Pairing a minibinder with a β-strand of a bacterial cytoskeletal protein

An exposed β-strand poses two chemical problems at once. Its backbone needs hydrogen-bond partners, and the nonpolar side chains beside it need a cover that fits without prising those bonds apart. The target here, a polymer-forming cytoskeletal protein from bacteria, presents such a site to an 83-residue minibinder.

Target sequence: MARERDAQQIGEIKAFLGEGTEFKGVLSFQGTVRIDGRLEGEVVGDELLIVGEGGILRANVDVGSLISNGKIEGTIRAKKRIELLASSRVIGKISTPCLVVMEGAALNGTCDMGAMDEVSAPPPGGDSAAER

Starting binder: GIKRGIIEEEGEKLIYYYWVEEDPEDPDLFEVNFELYDEDGEFIMYLEIEADSKEERDRIIRMRINNFEEFFKERVKELKAAQ

Binding was never measured, and every structure and outcome below comes from a computational prediction.

At the start, I44, Y46, E48 and E50 in the binder's fourth strand form backbone hydrogen bonds with target Q30, S28, V26 and K24, respectively. Between them, binder M45, L47 and I49 rest on nonpolar target residues, while a loop and the first helix add further contacts. Each round makes one or more substitutions in the template, meaning the best binder so far, and compares the variant with it.

Round 1. Does E48→L leave binding unchanged? Prediction: no, binding goes down. At this strand position, leucine keeps both the backbone pairing and the packing with target V26, so the local contacts do not explain the decline. Farther away, binder R64 loses its hydrogen bond to target T21.

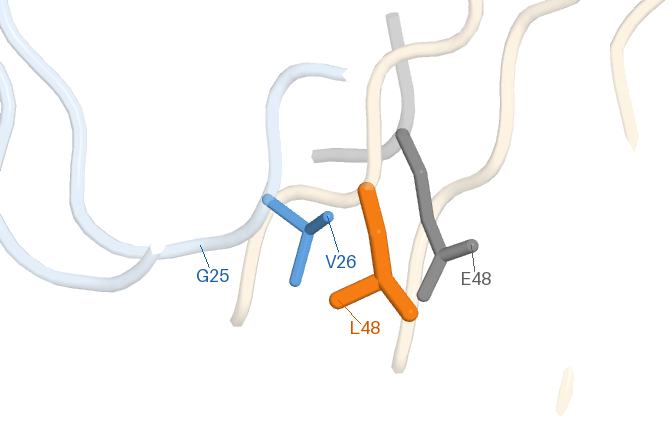
E48→L beside target G25 and V26, with the old side chain in gray, the new one in orange and target residues in blue. Dashes in these pictures mark polar contacts in a single prediction; the description keeps to bonds found in a majority of the models.

Round 2. Would the F43→Y variant bind more weakly than the template, or more strongly? Prediction: more weakly, most likely. This loop phenylalanine lies against target S28, F29 and Q30. Tyrosine keeps the last two contacts but trades packing on S28 for a hydrogen bond to its backbone, which may not repay the cost of taking a hydroxyl out of water.

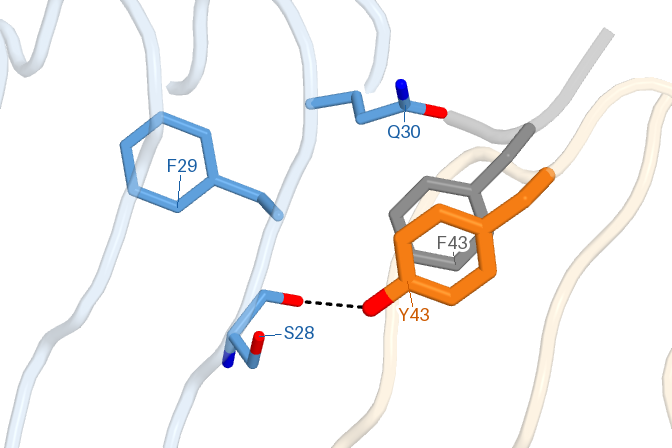
F43→Y with target S28, F29 and Q30.

Round 3. Should I expect I49→Y to boost binding? Prediction: no, expect a steep decline. Isoleucine reaches from the strand to target F23, whereas the tyrosine variant cannot be placed reliably on the target. The ring may be too bulky, though there are no dependable contacts to confirm this.

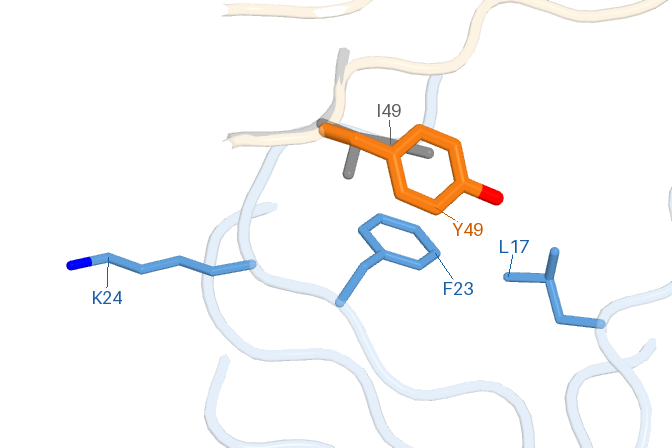
I49→Y laid onto the template's pose, near target L17, F23 and K24.

Round 4. Does I49→Q leave binding unchanged? Prediction: no, binding falls sharply. Glutamine still touches target F23 and adds K24, but the binder shifts. Its M45 gains target V33, while its E50 loses both backbone pairing and packing with target K24, and its R64 loses the bond to target T21. A polar amide at this nonpolar spot plausibly unsettles the end of the strand.

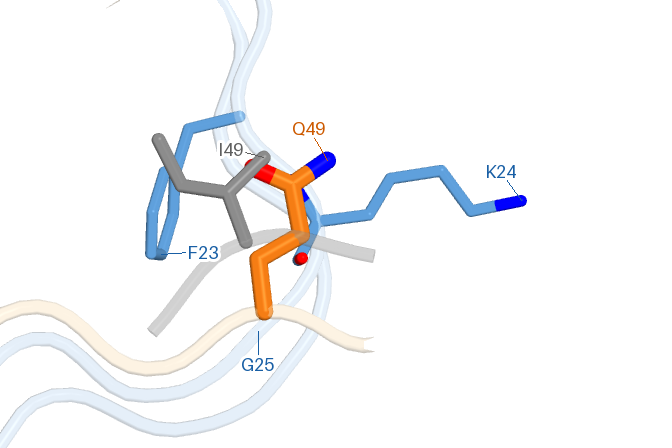
I49→Q with target F23, K24 and G25.

Round 5. Would E50→L + F71→L + F72→H weaken binding or strengthen it? Prediction: weaken it greatly. In the strand, L50 keeps the backbone bond to target K24 but stops packing against it. In the helix, L71 touches target A15 and F16 where phenylalanine touches K14 and F16, and position 72 has no lasting contact either way. The binder also shifts and loses its bond to target T21, and no single substitution can be blamed.

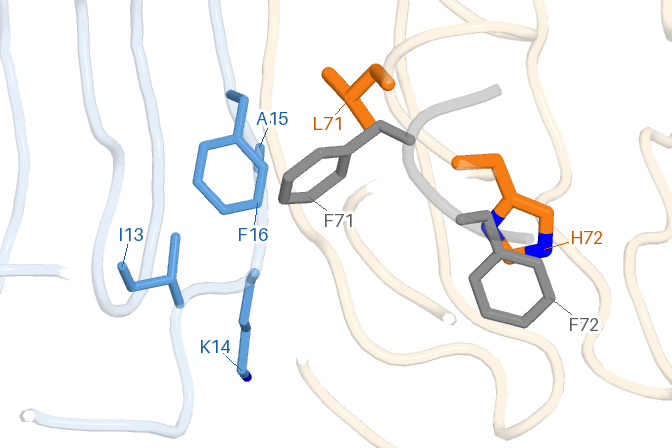
F71→L + F72→H with target I13, K14, A15 and F16.

Round 6. Should I expect I49→L to boost binding? Prediction: no, expect a large decline. Leucine still meets target F23, and the only contact lost is the bond from binder R64 to target T21. Since tyrosine and glutamine also fare badly here, the position may need isoleucine's particular shape, whose branch near the backbone suits β-strands.

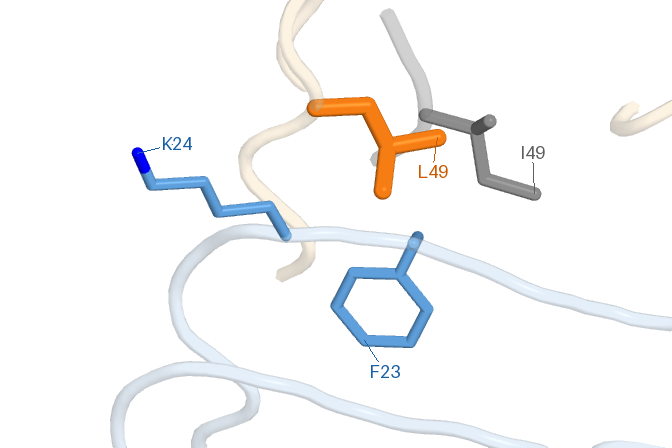
I49→L beside target F23 and K24.

Round 7. Does F43→S + I44→M + E50→H leave binding unchanged? Prediction: no, binding drops a long way. M44 and H50 preserve the backbone pairing, and histidine adds a contact with target G25. Serine, however, only grazes target Q30, and the bond to target T21 disappears. Losing the loop's ring is a plausible cause, although this round does not isolate it.

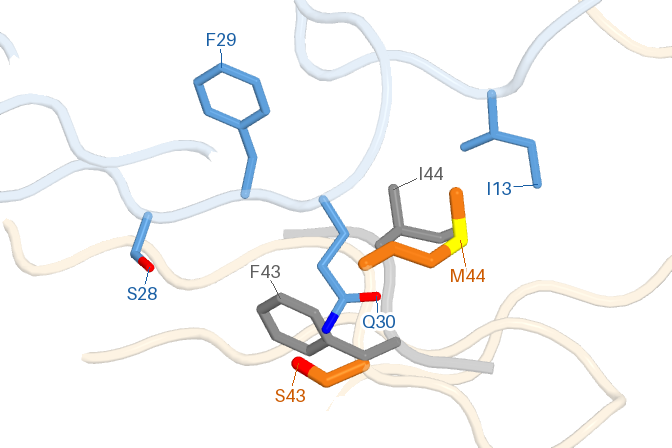
F43→S + I44→M with target I13, S28, F29 and Q30.

Round 8. Would the Y46→K variant bind more weakly than the template, or more strongly? Prediction: more strongly, most likely. Lysine keeps the strand's backbone bond with target S28 and gives up tyrosine's packing there. No new contact explains the gain, though a flexible, charged side chain may suit a position facing away from the nonpolar patch. K46 joins the template.

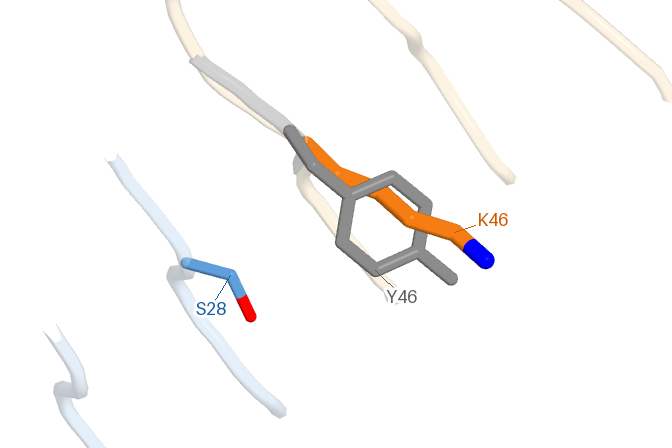
Y46→K beside target S28.

Round 9. Should I expect L47→F to boost binding? Prediction: no, expect a decline. In the middle of the strand, phenylalanine contacts target F23 and L27 just as leucine does. Yet binder R64 stops packing against target T21, and binder F71 against target I13, suggesting that the larger side chain nudges the helix away.

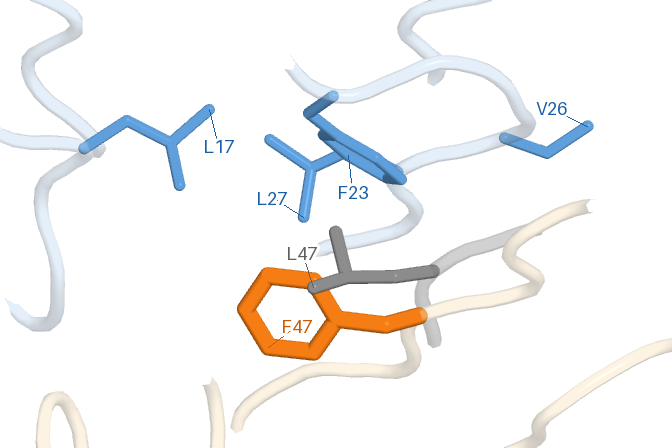
L47→F among target L17, F23, V26 and L27.

Round 10. Does F43→K leave binding unchanged? Prediction: no, binding goes far down. The template's ring covers target F29 and Q30, while lysine merely brushes Q30. A charged, flexible chain seems a poor replacement for a flat surface against an aromatic partner.

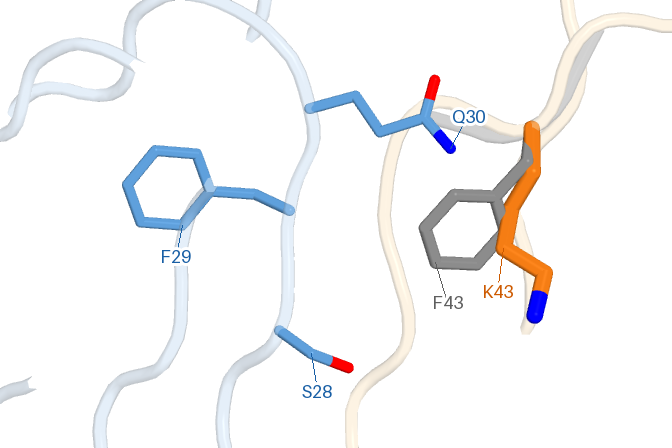
F43→K with target S28, F29 and Q30.

Round 11. Would F43→L make binding weaker or stronger? Prediction: weaker, most likely. Leucine also loses target F29 and hardly reaches Q30, and binder R64 no longer rests on target T21. The penalty is smaller than with lysine, so nonpolar character probably helps without fully replacing the ring.

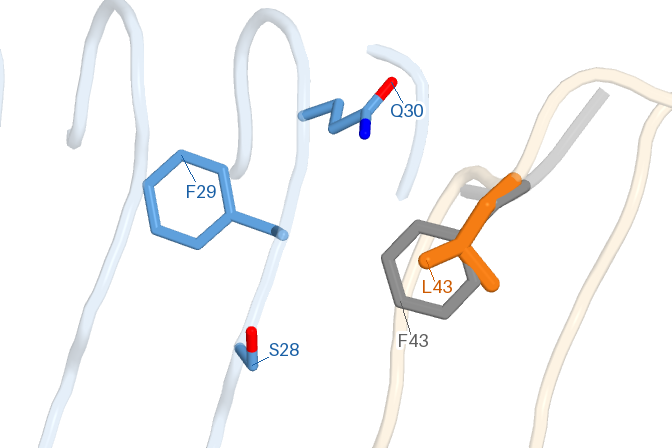
F43→L with target S28, F29 and Q30.

Round 12. Should I expect F43→Q + L47→H + M63→F to boost binding? Prediction: no, expect a severe decline. In the template, F43 and L47 both cover nonpolar target residues, while M63 in the helix just skims target G20. The variant finds no reliable position on the target. Making two packing residues polar may be responsible, but the three effects cannot be separated.

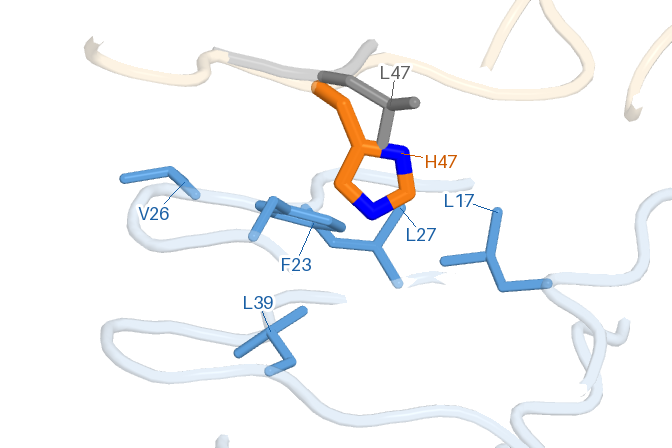
L47→H laid onto the template's pose, among target L17, F23, V26, L27 and L39.

Round 13. Does M45→L + E74→A + R75→K leave binding unchanged? Prediction: no, binding goes up. In the strand, L45 keeps methionine's contacts with target A15, L27 and F29. In the helix, position 74 makes no steady contact before or after, while K75 retains arginine's hydrogen bond to the backbone of target I13 and adds packing with I10 and G11. That packing may help, but the credit belongs to the set, and all three enter the template.

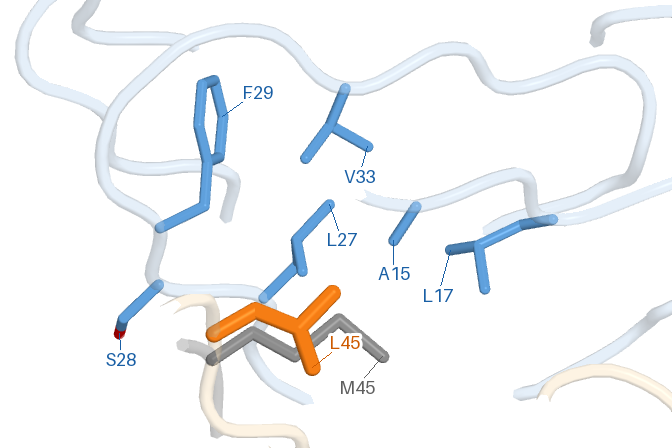
M45→L among target A15, L17, L27, F29 and V33.

Round 14. Would the L47→N variant bind more weakly or more strongly? Prediction: far more weakly. Leucine in this template touches target L17, F23 and L27. Asparagine loses L17 and gains a hydrogen bond to the backbone of target V26, while binder R64 exchanges its bond to target T21 for contact with F23. Burying an amide among nonpolar groups probably costs more than the new bond returns.

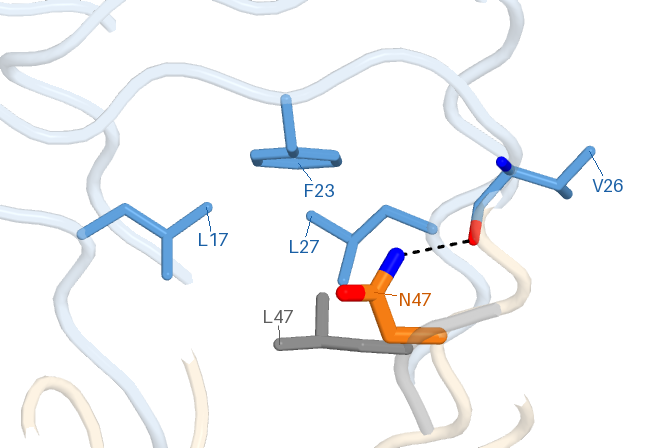
L47→N among target L17, F23, V26 and L27.

Round 15. Should I expect R64→V to boost binding? Prediction: yes, a boost is likely. Arginine bonds to and leans on target T21, whereas valine makes no lasting target contact. Its helix neighbor M63 now settles against target T21, E22 and F23, perhaps because the shorter side chain leaves room. This also casts doubt on the lost T21 bond as the cause of earlier declines. V64 is carried forward.

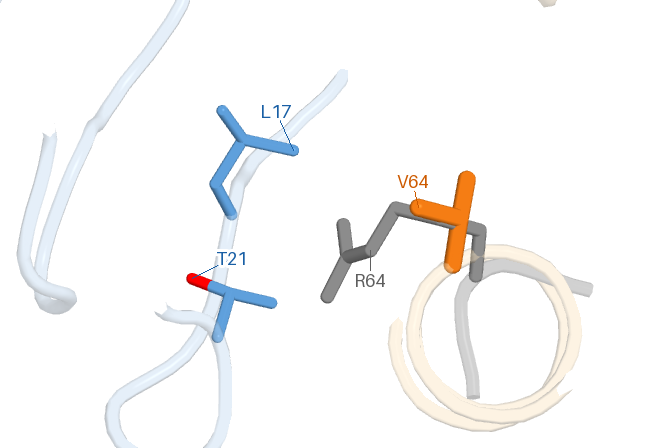
R64→V near target L17 and T21.

Round 16. Does I49→L + A74→E + K75→Y leave binding unchanged? Prediction: no, binding goes down. Tyrosine rests against target I10 but lacks lysine's bond to the backbone of target I13, and position 74 still has no steady partner. L49 keeps contact with target F23, although binder L47 loses it. Round 6 makes I49→L a suspect, but the helix substitutions may matter too.

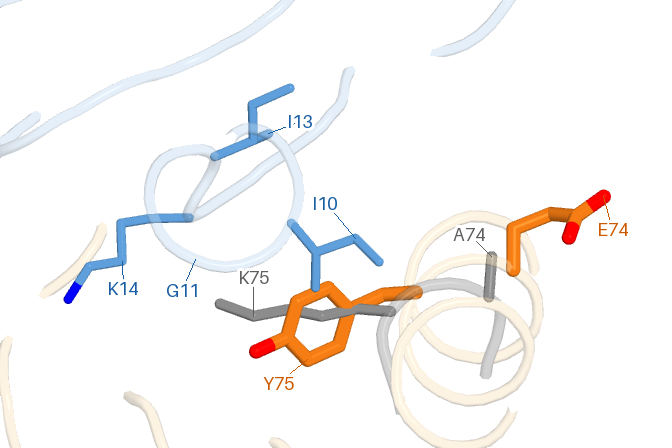
A74→E + K75→Y with target I10, G11, I13 and K14.

Round 17. Would the E50→D variant bind more weakly or more strongly? Prediction: probably neither; the two are roughly equal. The shorter aspartate keeps the backbone bond with target K24 but loses the packing and salt bridge that glutamate makes there in this template. Those contacts apparently add little, as is common where water competes for charges. The template keeps E50.

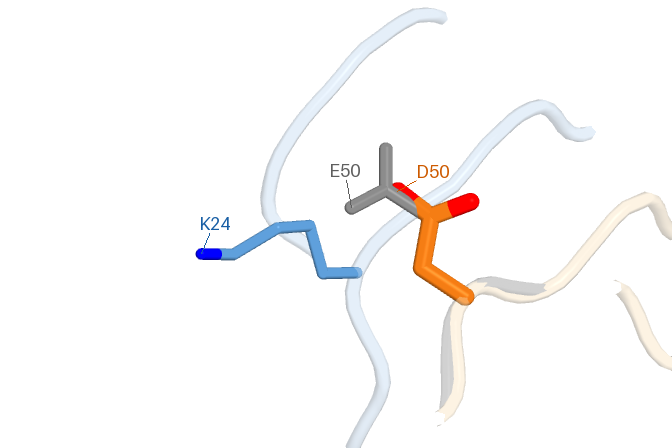
E50→D beside target K24.

Round 18. Should I expect L47→D to boost binding? Prediction: no, expect a large drop. Aspartate retains target L27 but loses F23, which binder V64 now touches. Binder M63 also loses target E22, and binder E78 loses target I10. The likely problem is a charge placed in a nonpolar patch.

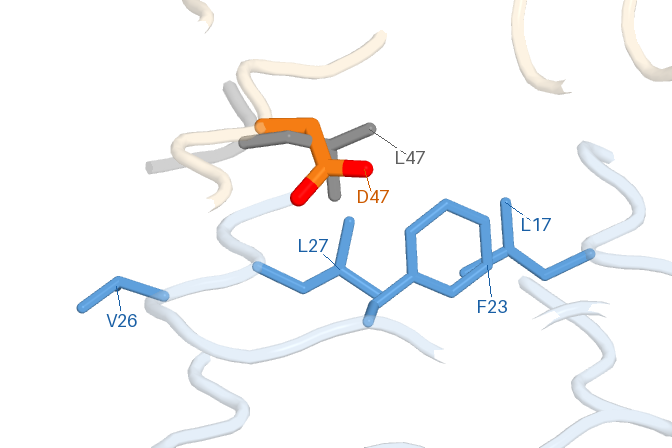
L47→D among target L17, F23, V26 and L27.

The best design overall is the template from round 15, carrying M45→L + Y46→K + R64→V + E74→A + R75→K. It is predicted to bind far better than the starting binder, and its interface is modelled with confidence.

Final binder: GIKRGIIEEEGEKLIYYYWVEEDPEDPDLFEVNFELYDEDGEFILKLEIEADSKEERDRIIRMVINNFEEFFKAKVKELKAAQ

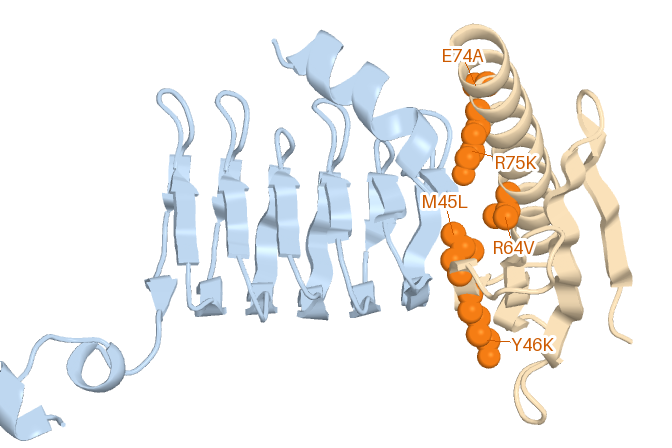
The final complex, with the target in pale blue, the binder in pale orange and side chains that differ from the start as orange spheres.

The predictions favor a binder strand whose positions 44, 46, 48 and 50 pair through the backbone with target Q30, S28, V26 and K24. Side chains along this row still matter: lysine is preferred to tyrosine at 46 and glutamate to leucine at 48, while either acidic residue serves at 50.

They also favor closely fitted nonpolar groups, with binder F43 against target F29, L45 against target A15, L27 and F29, L47 against target F23 and L27, and I49 against target F23. In the helix, valine is preferred to arginine at 64, with binder M63 covering target T21 to F23 and binder F71 covering target K14 to F16. Binder N67 and K75 add hydrogen bonds to the target backbone, though their individual worth is untested.

The predictions argue against polar or charged side chains at binder positions 43, 47 and 49, even when they bring a new hydrogen bond. They also disfavor rings at 47 and 49 and leucine at 43 or 49, so this target appears to ask for the shape of each side chain as well as its nonpolar character.